# Substitutions in a nanobody against a Streptomyces I36 protein

The target was a peptidase inhibitor family I36 protein from Streptomyces xanthochromogenes.

Target sequence: MTGVAGVSPSEGCTPGYFCIYTGTDYTGTMFRMYHCAEYNLNNWNGVGSWINDNTGGAHALIQDRNYNTLVDTDPTNNWYNGSYNFAPAWHVKAC

Starting nanobody, numbered sequentially along the chain: DVQLVESGGGLVQPGGSLRLSCAASESDFSLYIMAWYRQGPGEQRELVAVIISGGRTGYADSVKGRFTISRDNAKNMVYLLMSNLRPEDTAVYYCNRIGGSPWGQGTQVTVSS

None of these binders was made or tested, so every structure and binding effect here is a prediction.

## Glycine in place of Ile33

Put simply, glycine in place of Ile33 was predicted to make the binder hold the target less tightly. This CDR1 isoleucine had rested against the target's Cys13, Ile51 and Asp53. Removing it probably left a hollow, although the variant could not be placed reliably on the target. The starting design remained the incumbent, the best so far.

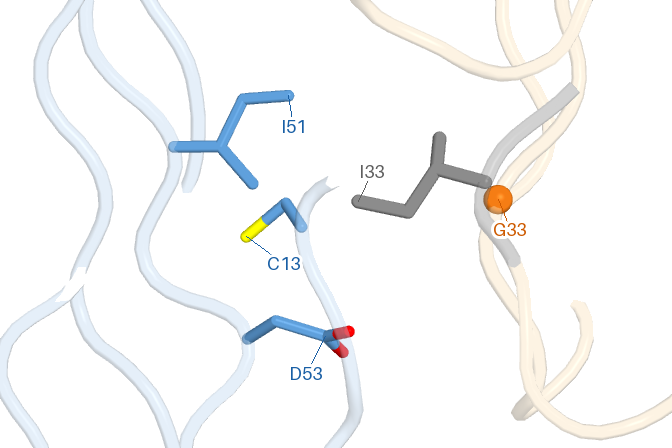
Glycine in place of binder Ile33 near target Cys13, Ile51 and Asp53, with the old side chain gray, the new orange and target residues blue. These views use one predicted model apiece and draw its polar contacts as dashes; the text goes by what most predictions agree on, which may be fewer bonds.

## Valine in place of Ile33, leucine in place of Ile52

Consider these substitutions together: relative to the incumbent, predicted affinity hardly moved. Val33 kept the target's Cys13 and Ile51, adding a backbone hydrogen bond to Cys13 but losing Asp53. In CDR2, Leu52 retained the target's Trp79 and also reached its Ile51. These similar hydrocarbons may simply have traded contacts, and neither was kept.

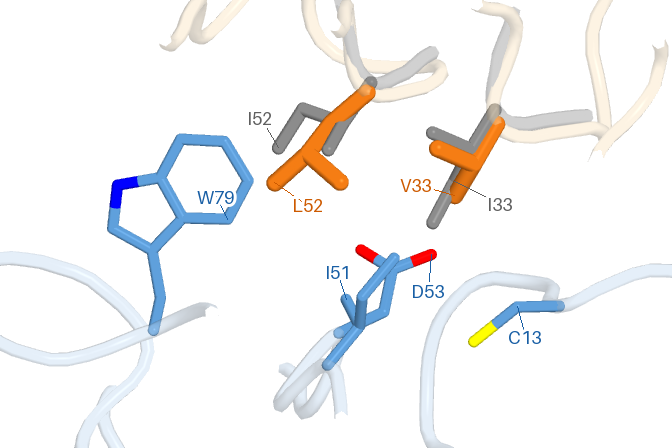
Valine in place of binder Ile33 and leucine in place of Ile52, with target Cys13, Ile51, Asp53 and Trp79.

## Isoleucine in place of Leu31, threonine in place of Ile52, glutamate in place of Gly54

This combination was a predicted gain for binding. In CDR1, Ile31 settled against the target's Thr14, which leucine had only grazed. Thr52 stayed on the target's Trp79. Glu54 brought a negative charge near the target's Asp53, ordinarily a liability, but the binder's Arg56 formed a salt bridge with that aspartate, perhaps compensating. The credit could not be divided, and all three substitutions entered the new incumbent.

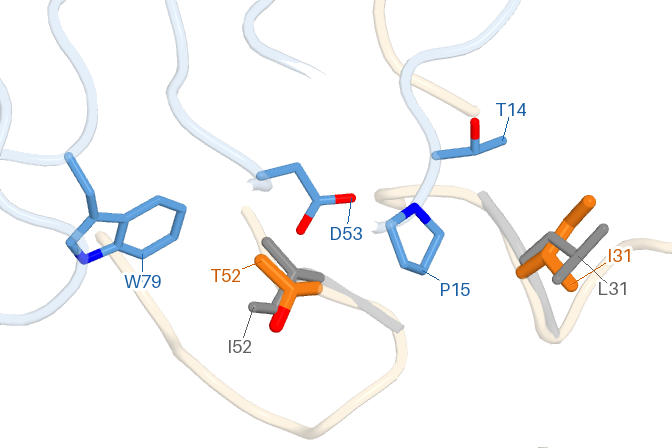
Isoleucine in place of binder Leu31 and threonine in place of Ile52, with target Thr14, Pro15, Asp53 and Trp79.

## Arginine in place of Met34, leucine in place of Thr57

In the model, this pair made the binder stick far more tightly. Their own contacts did not explain it: position 34 made no lasting contact before or after, and Leu57, like threonine, only brushed the target's Trp79.

Elsewhere, the binder's Leu47 and Val50 came to lie against the target's Tyr80, and Glu54 left the target's Asp53 for Thr55. The binder's Arg56 lost its salt bridge and its hydrogen bond to the target's Pro75 backbone. Better burial and less repulsion plausibly outweighed those losses. Both substitutions were carried forward.

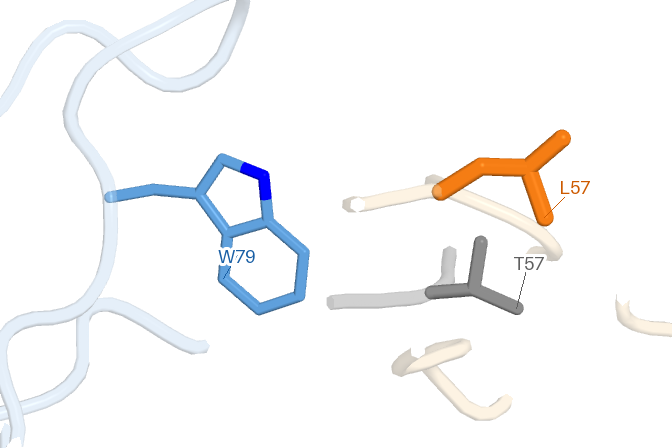
Leucine in place of binder Thr57, beside target Trp79.

## Glycine in place of Glu54

Consider glycine in place of Glu54: predicted affinity fell sharply. Contact with the target's Thr55 vanished, and the binder's Leu47 left the target's Tyr80. The binder's Arg56 returned to the target's Asp53 and Pro75, giving up a hydrogen bond to the Asn54 backbone. Glutamate therefore seemed to support the incumbent's arrangement of CDR2, and it stayed.

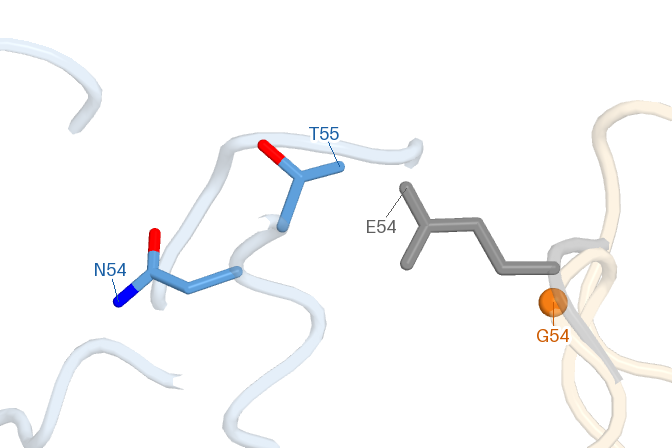
Glycine in place of binder Glu54, with target Asn54 and Thr55.

## Threonine in place of Ser101

Threonine in place of Ser101 was essentially binding-neutral in the prediction. Neither residue at this CDR3 position engaged the target steadily, so the extra methyl group presumably had nothing to bury. Serine was retained.

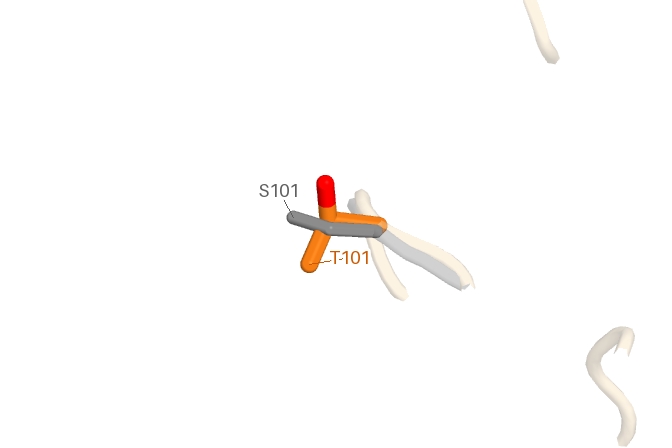
Threonine in place of binder Ser101, with no target residue near enough to draw.

## Leucine in place of Ile33, aspartate in place of Glu54, phenylalanine in place of Tyr59

Put simply, these changes were predicted to loosen the binder's hold greatly. Leu33 exchanged the target's Asp53 for Trp79, and the shorter Asp54 scarcely reached the target's Thr55. In CDR2, Phe59 preserved the backbone hydrogen bond to the target's Tyr80, but the binder's Leu47 and Val50 lost that ring. The binder's Arg56 salt bridge returned, again without a rescue. No single culprit could be identified, and the incumbent stood.

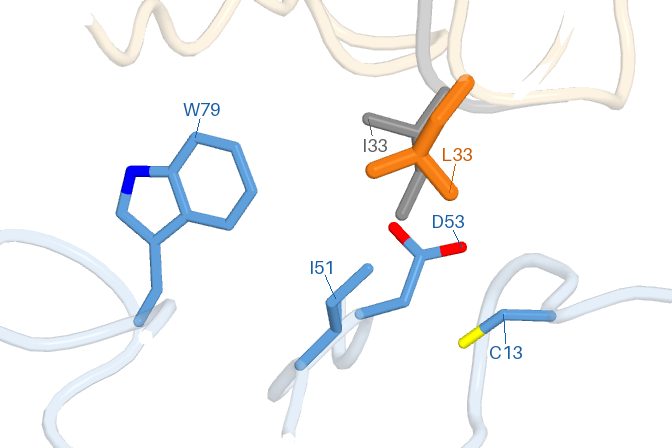
Leucine in place of binder Ile33, with target Cys13, Ile51, Asp53 and Trp79.

## Tyrosine in place of Ile31

Consider tyrosine in place of Ile31: computed affinity dropped below the incumbent's. The ring kept the target's Thr14 and added Pro15, so lost contacts were not the explanation. A compact side chain may fit this target loop better, and isoleucine stayed.

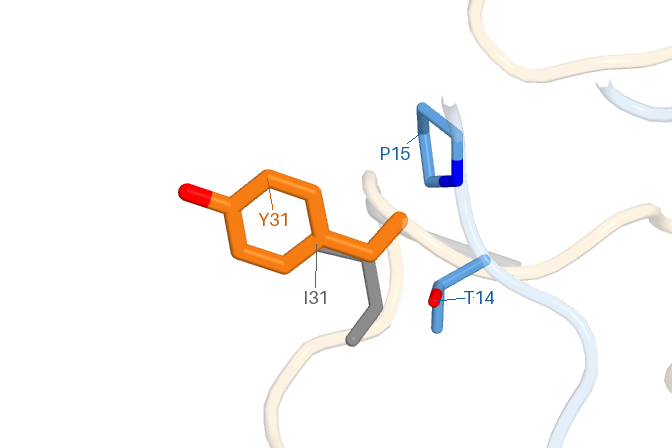
Tyrosine in place of binder Ile31, with target Thr14 and Pro15.

## Proline in place of Gly58

Proline in place of Gly58 was a large predicted loss for binding. This CDR2 glycine had skimmed the target's Trp79 and Tyr80. Proline adds bulk and restricts the backbone, either of which could interfere, but without a dependable pose the cause remained uncertain. It was not adopted.

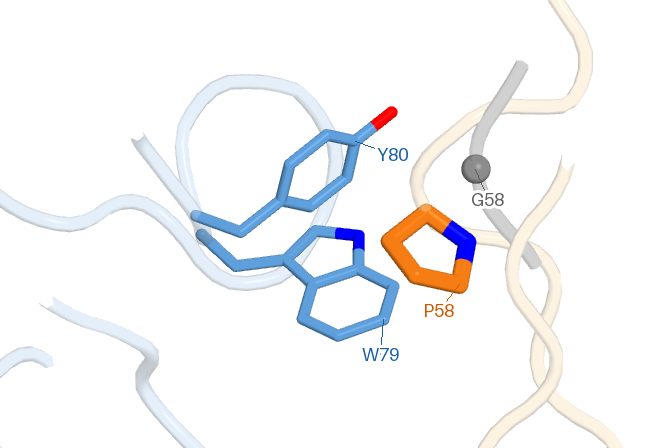
Proline in place of binder Gly58, laid onto the earlier design's pose beside target Trp79 and Tyr80.

## Asparagine in place of Thr52

Asparagine in place of Thr52 made the modelled binder stick more tightly. It kept threonine's contact with the target's Trp79 and added a hydrogen bond to the target's Asp53, while the binder's Ile33 also reached Trp79. An amide can lie against a ring while donating a hydrogen bond to a carboxylate, which probably suited this mixed surface. This variant became the incumbent.

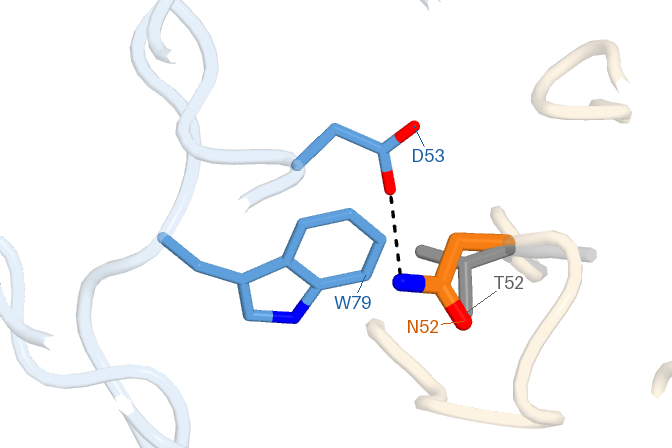
Asparagine in place of binder Thr52, with target Asp53 and Trp79.

## Phenylalanine in place of Ile31, glycine in place of Asn52, valine in place of Ser53

Consider these three together: predicted affinity was greatly lowered. Gly52 gave up the hydrogen bond to the target's Asp53 and most contact with Trp79, while Val53 made only glancing contacts. Phe31 reached the target's Pro15, but the binder's Tyr32 and Ile33 lost the target's Thr14 and Cys13, respectively. Both the missing amide and the added ring could have contributed. None was kept.

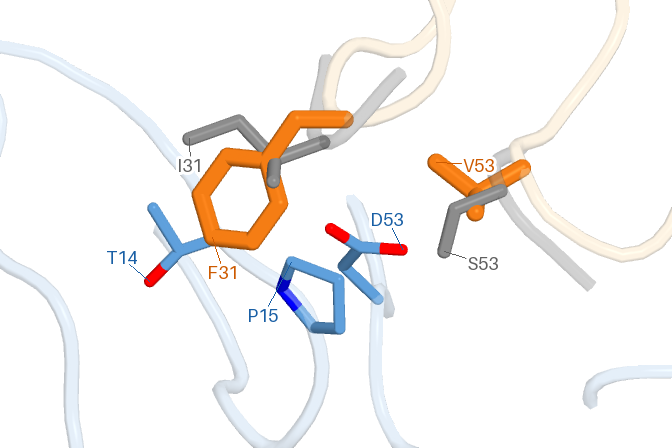
Phenylalanine in place of binder Ile31 and valine in place of Ser53, with target Thr14, Pro15 and Asp53.

## Isoleucine in place of Leu57

Isoleucine in place of Leu57 came out about neutral for predicted binding. In the incumbent, Leu57 now made a backbone hydrogen bond to the target's Trp79, whereas isoleucine merely brushed that residue. The bond apparently mattered little by itself. Leucine stayed.

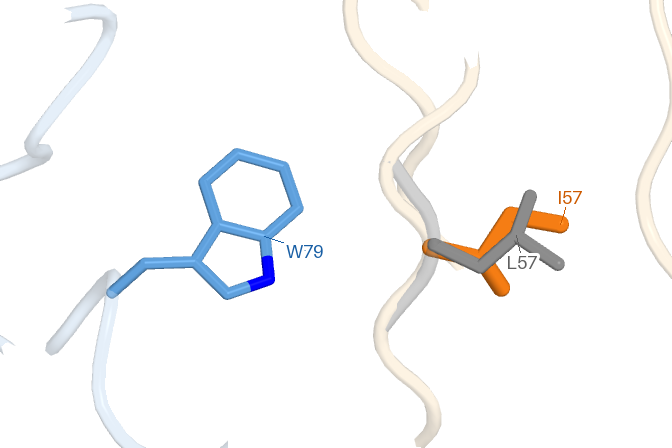
Isoleucine in place of binder Leu57, beside target Trp79.

## Tryptophan in place of Tyr32, histidine in place of Leu57, phenylalanine in place of Tyr59

Put simply, this set was predicted to make the binder stick far less tightly. In CDR1, Trp32 added the target's Gly12 to its contact with Thr14, but the binder's Ile31 lost Thr14, perhaps through crowding. His57 lacked the backbone bond to the target's Trp79, while Phe59 kept its bond to Tyr80. The blame could not be apportioned, and the incumbent remained.

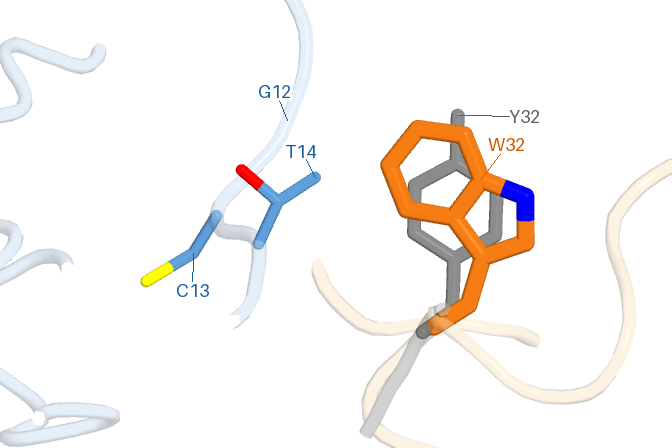
Tryptophan in place of binder Tyr32, with target Gly12, Cys13 and Thr14.

## Serine in place of Gly99

Consider serine in place of Gly99: modelled affinity fell steeply. In CDR3, glycine had grazed the target's Tyr26, whereas serine pressed against Tyr21. The binder's framework residues Tyr37 and Leu47 gained hydrogen bonds to the target's Asp25, but Leu47 and Val50 left the target's Tyr80, and Ile33 left Trp79. Even a small side chain seemed to tilt the binder away from those rings, so glycine stayed.

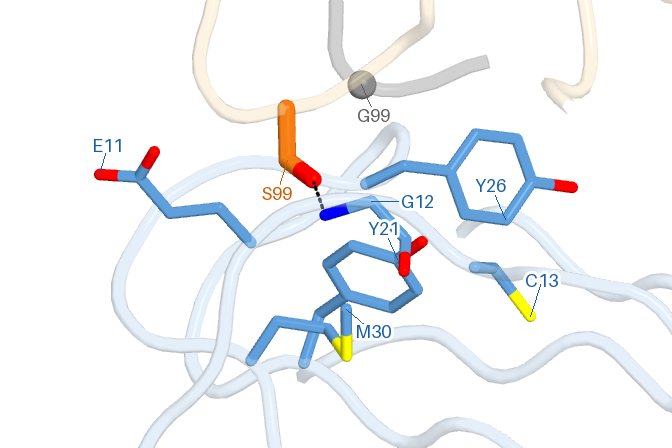
Serine in place of binder Gly99, with target residues including Gly12, Tyr21 and Tyr26.

## Leucine in place of Asn52, phenylalanine in place of Ile98

This pair was a heavy predicted loss for binding. Leu52 touched the target's Asp53 and Trp79 but could not supply asparagine's hydrogen bond. In CDR3, Phe98 kept the target's Tyr26 and Ile51 and added packing and a backbone bond with Tyr21. Again the binder's framework gained the target's Asp25 and lost Tyr80, while Ile33 lost the target's Asp53 and Trp79. Either substitution might have been responsible, and neither was adopted.

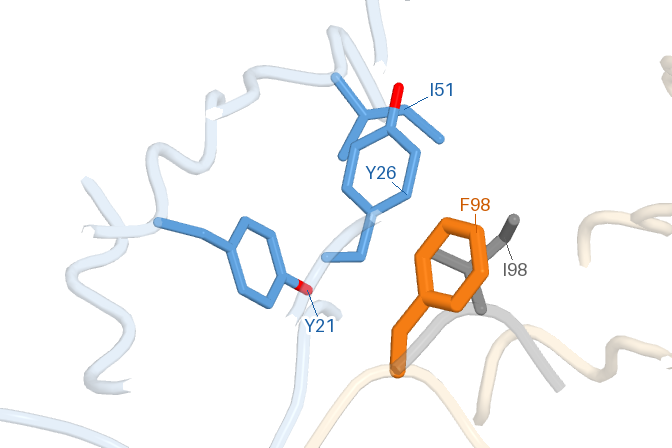
Phenylalanine in place of binder Ile98, with target Tyr21, Tyr26 and Ile51.

## Arginine in place of Gly58

Arginine in place of Gly58 was predicted to weaken the binder's grip severely. It lay against the target's Trp79 and Tyr80 and hydrogen-bonded to the Asn77 backbone. However, the binder's Tyr59 lost its backbone bond to Tyr80, and CDR1 lost contacts with the target's Cys13 and Thr14. The side chain may have acted as a wedge. The incumbent stood.

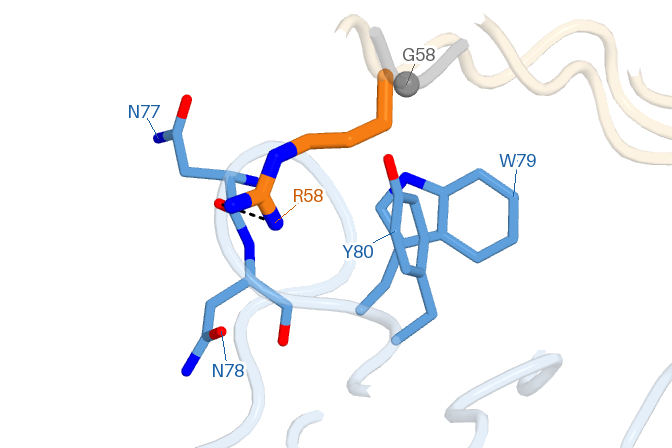
Arginine in place of binder Gly58, with target Asn77, Asn78, Trp79 and Tyr80.

## Methionine in place of Gly58

Consider methionine in place of Gly58: predicted affinity was far below the incumbent's. It too met the target's Trp79 and Tyr80 and cost the binder's Tyr59 its backbone bond, despite hydrogen bonds gained elsewhere. Since methionine is uncharged, bulk seemed the likelier problem. Glycine was retained.

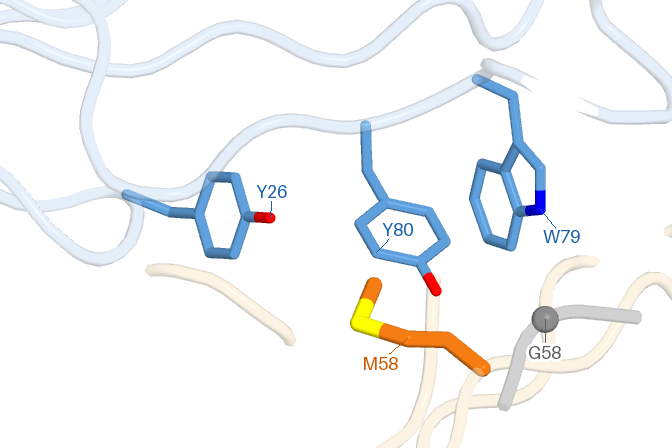
Methionine in place of binder Gly58, with target Tyr26, Trp79 and Tyr80.

## Tryptophan in place of Ser53, tyrosine in place of Leu57, isoleucine in place of Gly58

Together these were a large computed loss for binding. Trp53 reached the target's Pro15 and Thr55 and hydrogen-bonded to Asp53, Tyr57 only skimmed the target's Trp79, and Ile58 met the target's Tyr26, Trp79 and Tyr80. The pose shifted, taking the binder's Ile33 and Val50 off Trp79 and its Leu47 off Tyr80. Filling position 58 may have been enough, though it was not isolated here. None was kept.

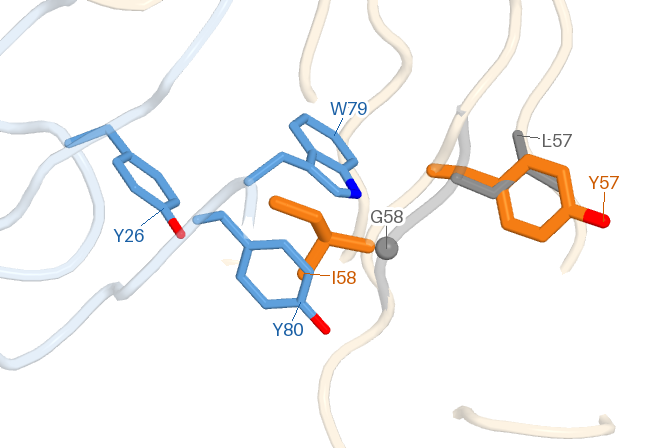
Isoleucine in place of binder Gly58 and tyrosine in place of Leu57, with the old binder laid onto the new pose near target Tyr26, Trp79 and Tyr80.

## Histidine in place of Ile33, phenylalanine in place of Gly58

Put simply, this pair was predicted to make the binder hold far less tightly. Histidine put a polar ring where isoleucine had nestled among the target's Cys13, Ile51, Asp53 and Trp79, and phenylalanine added bulk where glycine had skimmed Trp79 and Tyr80. No trustworthy pose emerged, so a poor fit was only an inference. The incumbent was unchanged.

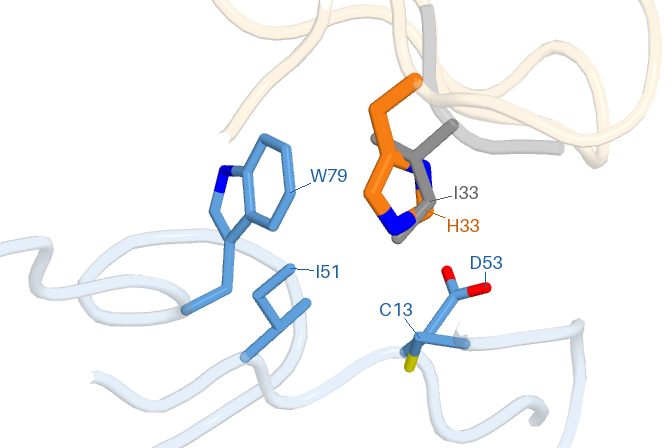
Histidine in place of binder Ile33, with target Cys13, Ile51, Asp53 and Trp79.

## What the predictions favored

The best design carried Ile31, Arg34, Asn52, Glu54 and Leu57. It was predicted to bind far better than the start, with a confidently modelled interface.

Final sequence: DVQLVESGGGLVQPGGSLRLSCAASESDFSIYIRAWYRQGPGEQRELVAVINSEGRLGYADSVKGRFTISRDNAKNMVYLLMSNLRPEDTAVYYCNRIGGSPWGQGTQVTVSS

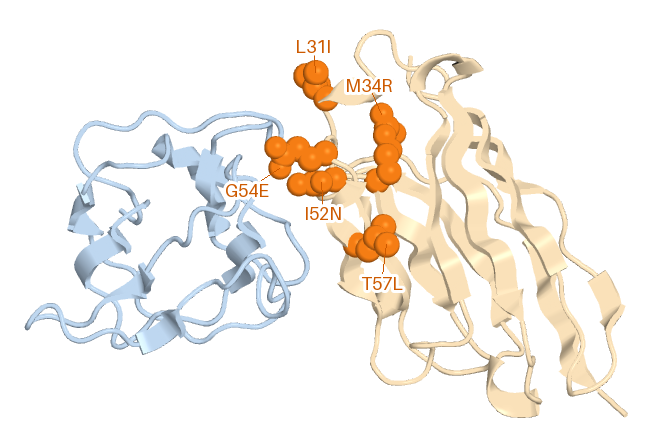
The final complex, with the target pale blue, the binder pale orange and side chains that differ from the start as orange spheres.

The predictions favored a close fit around the target's Trp79 and Tyr80, supplied by the binder's hydrophobic Ile33, Leu47 and Val50 and the backbone of Tyr59. The binder's Ile31 and Tyr32 covered the target's Thr14, while Ile33 and Ile98 shared its Ile51. Among polar binder residues, the models favored an amide at 52 for the target's Asp53 and glutamate at 54 against its Thr55, with Arg56 bonding to the target's backbone. Arg34 and Leu57 helped as a pair, though isoleucine served about equally at 57.

Above all, the predictions favored keeping glycine at binder positions 58 and 99. They argued against glycine at 33 or 54, an aromatic ring at 31, and any new contact bought by pulling the binder away from the target's Trp79 and Tyr80.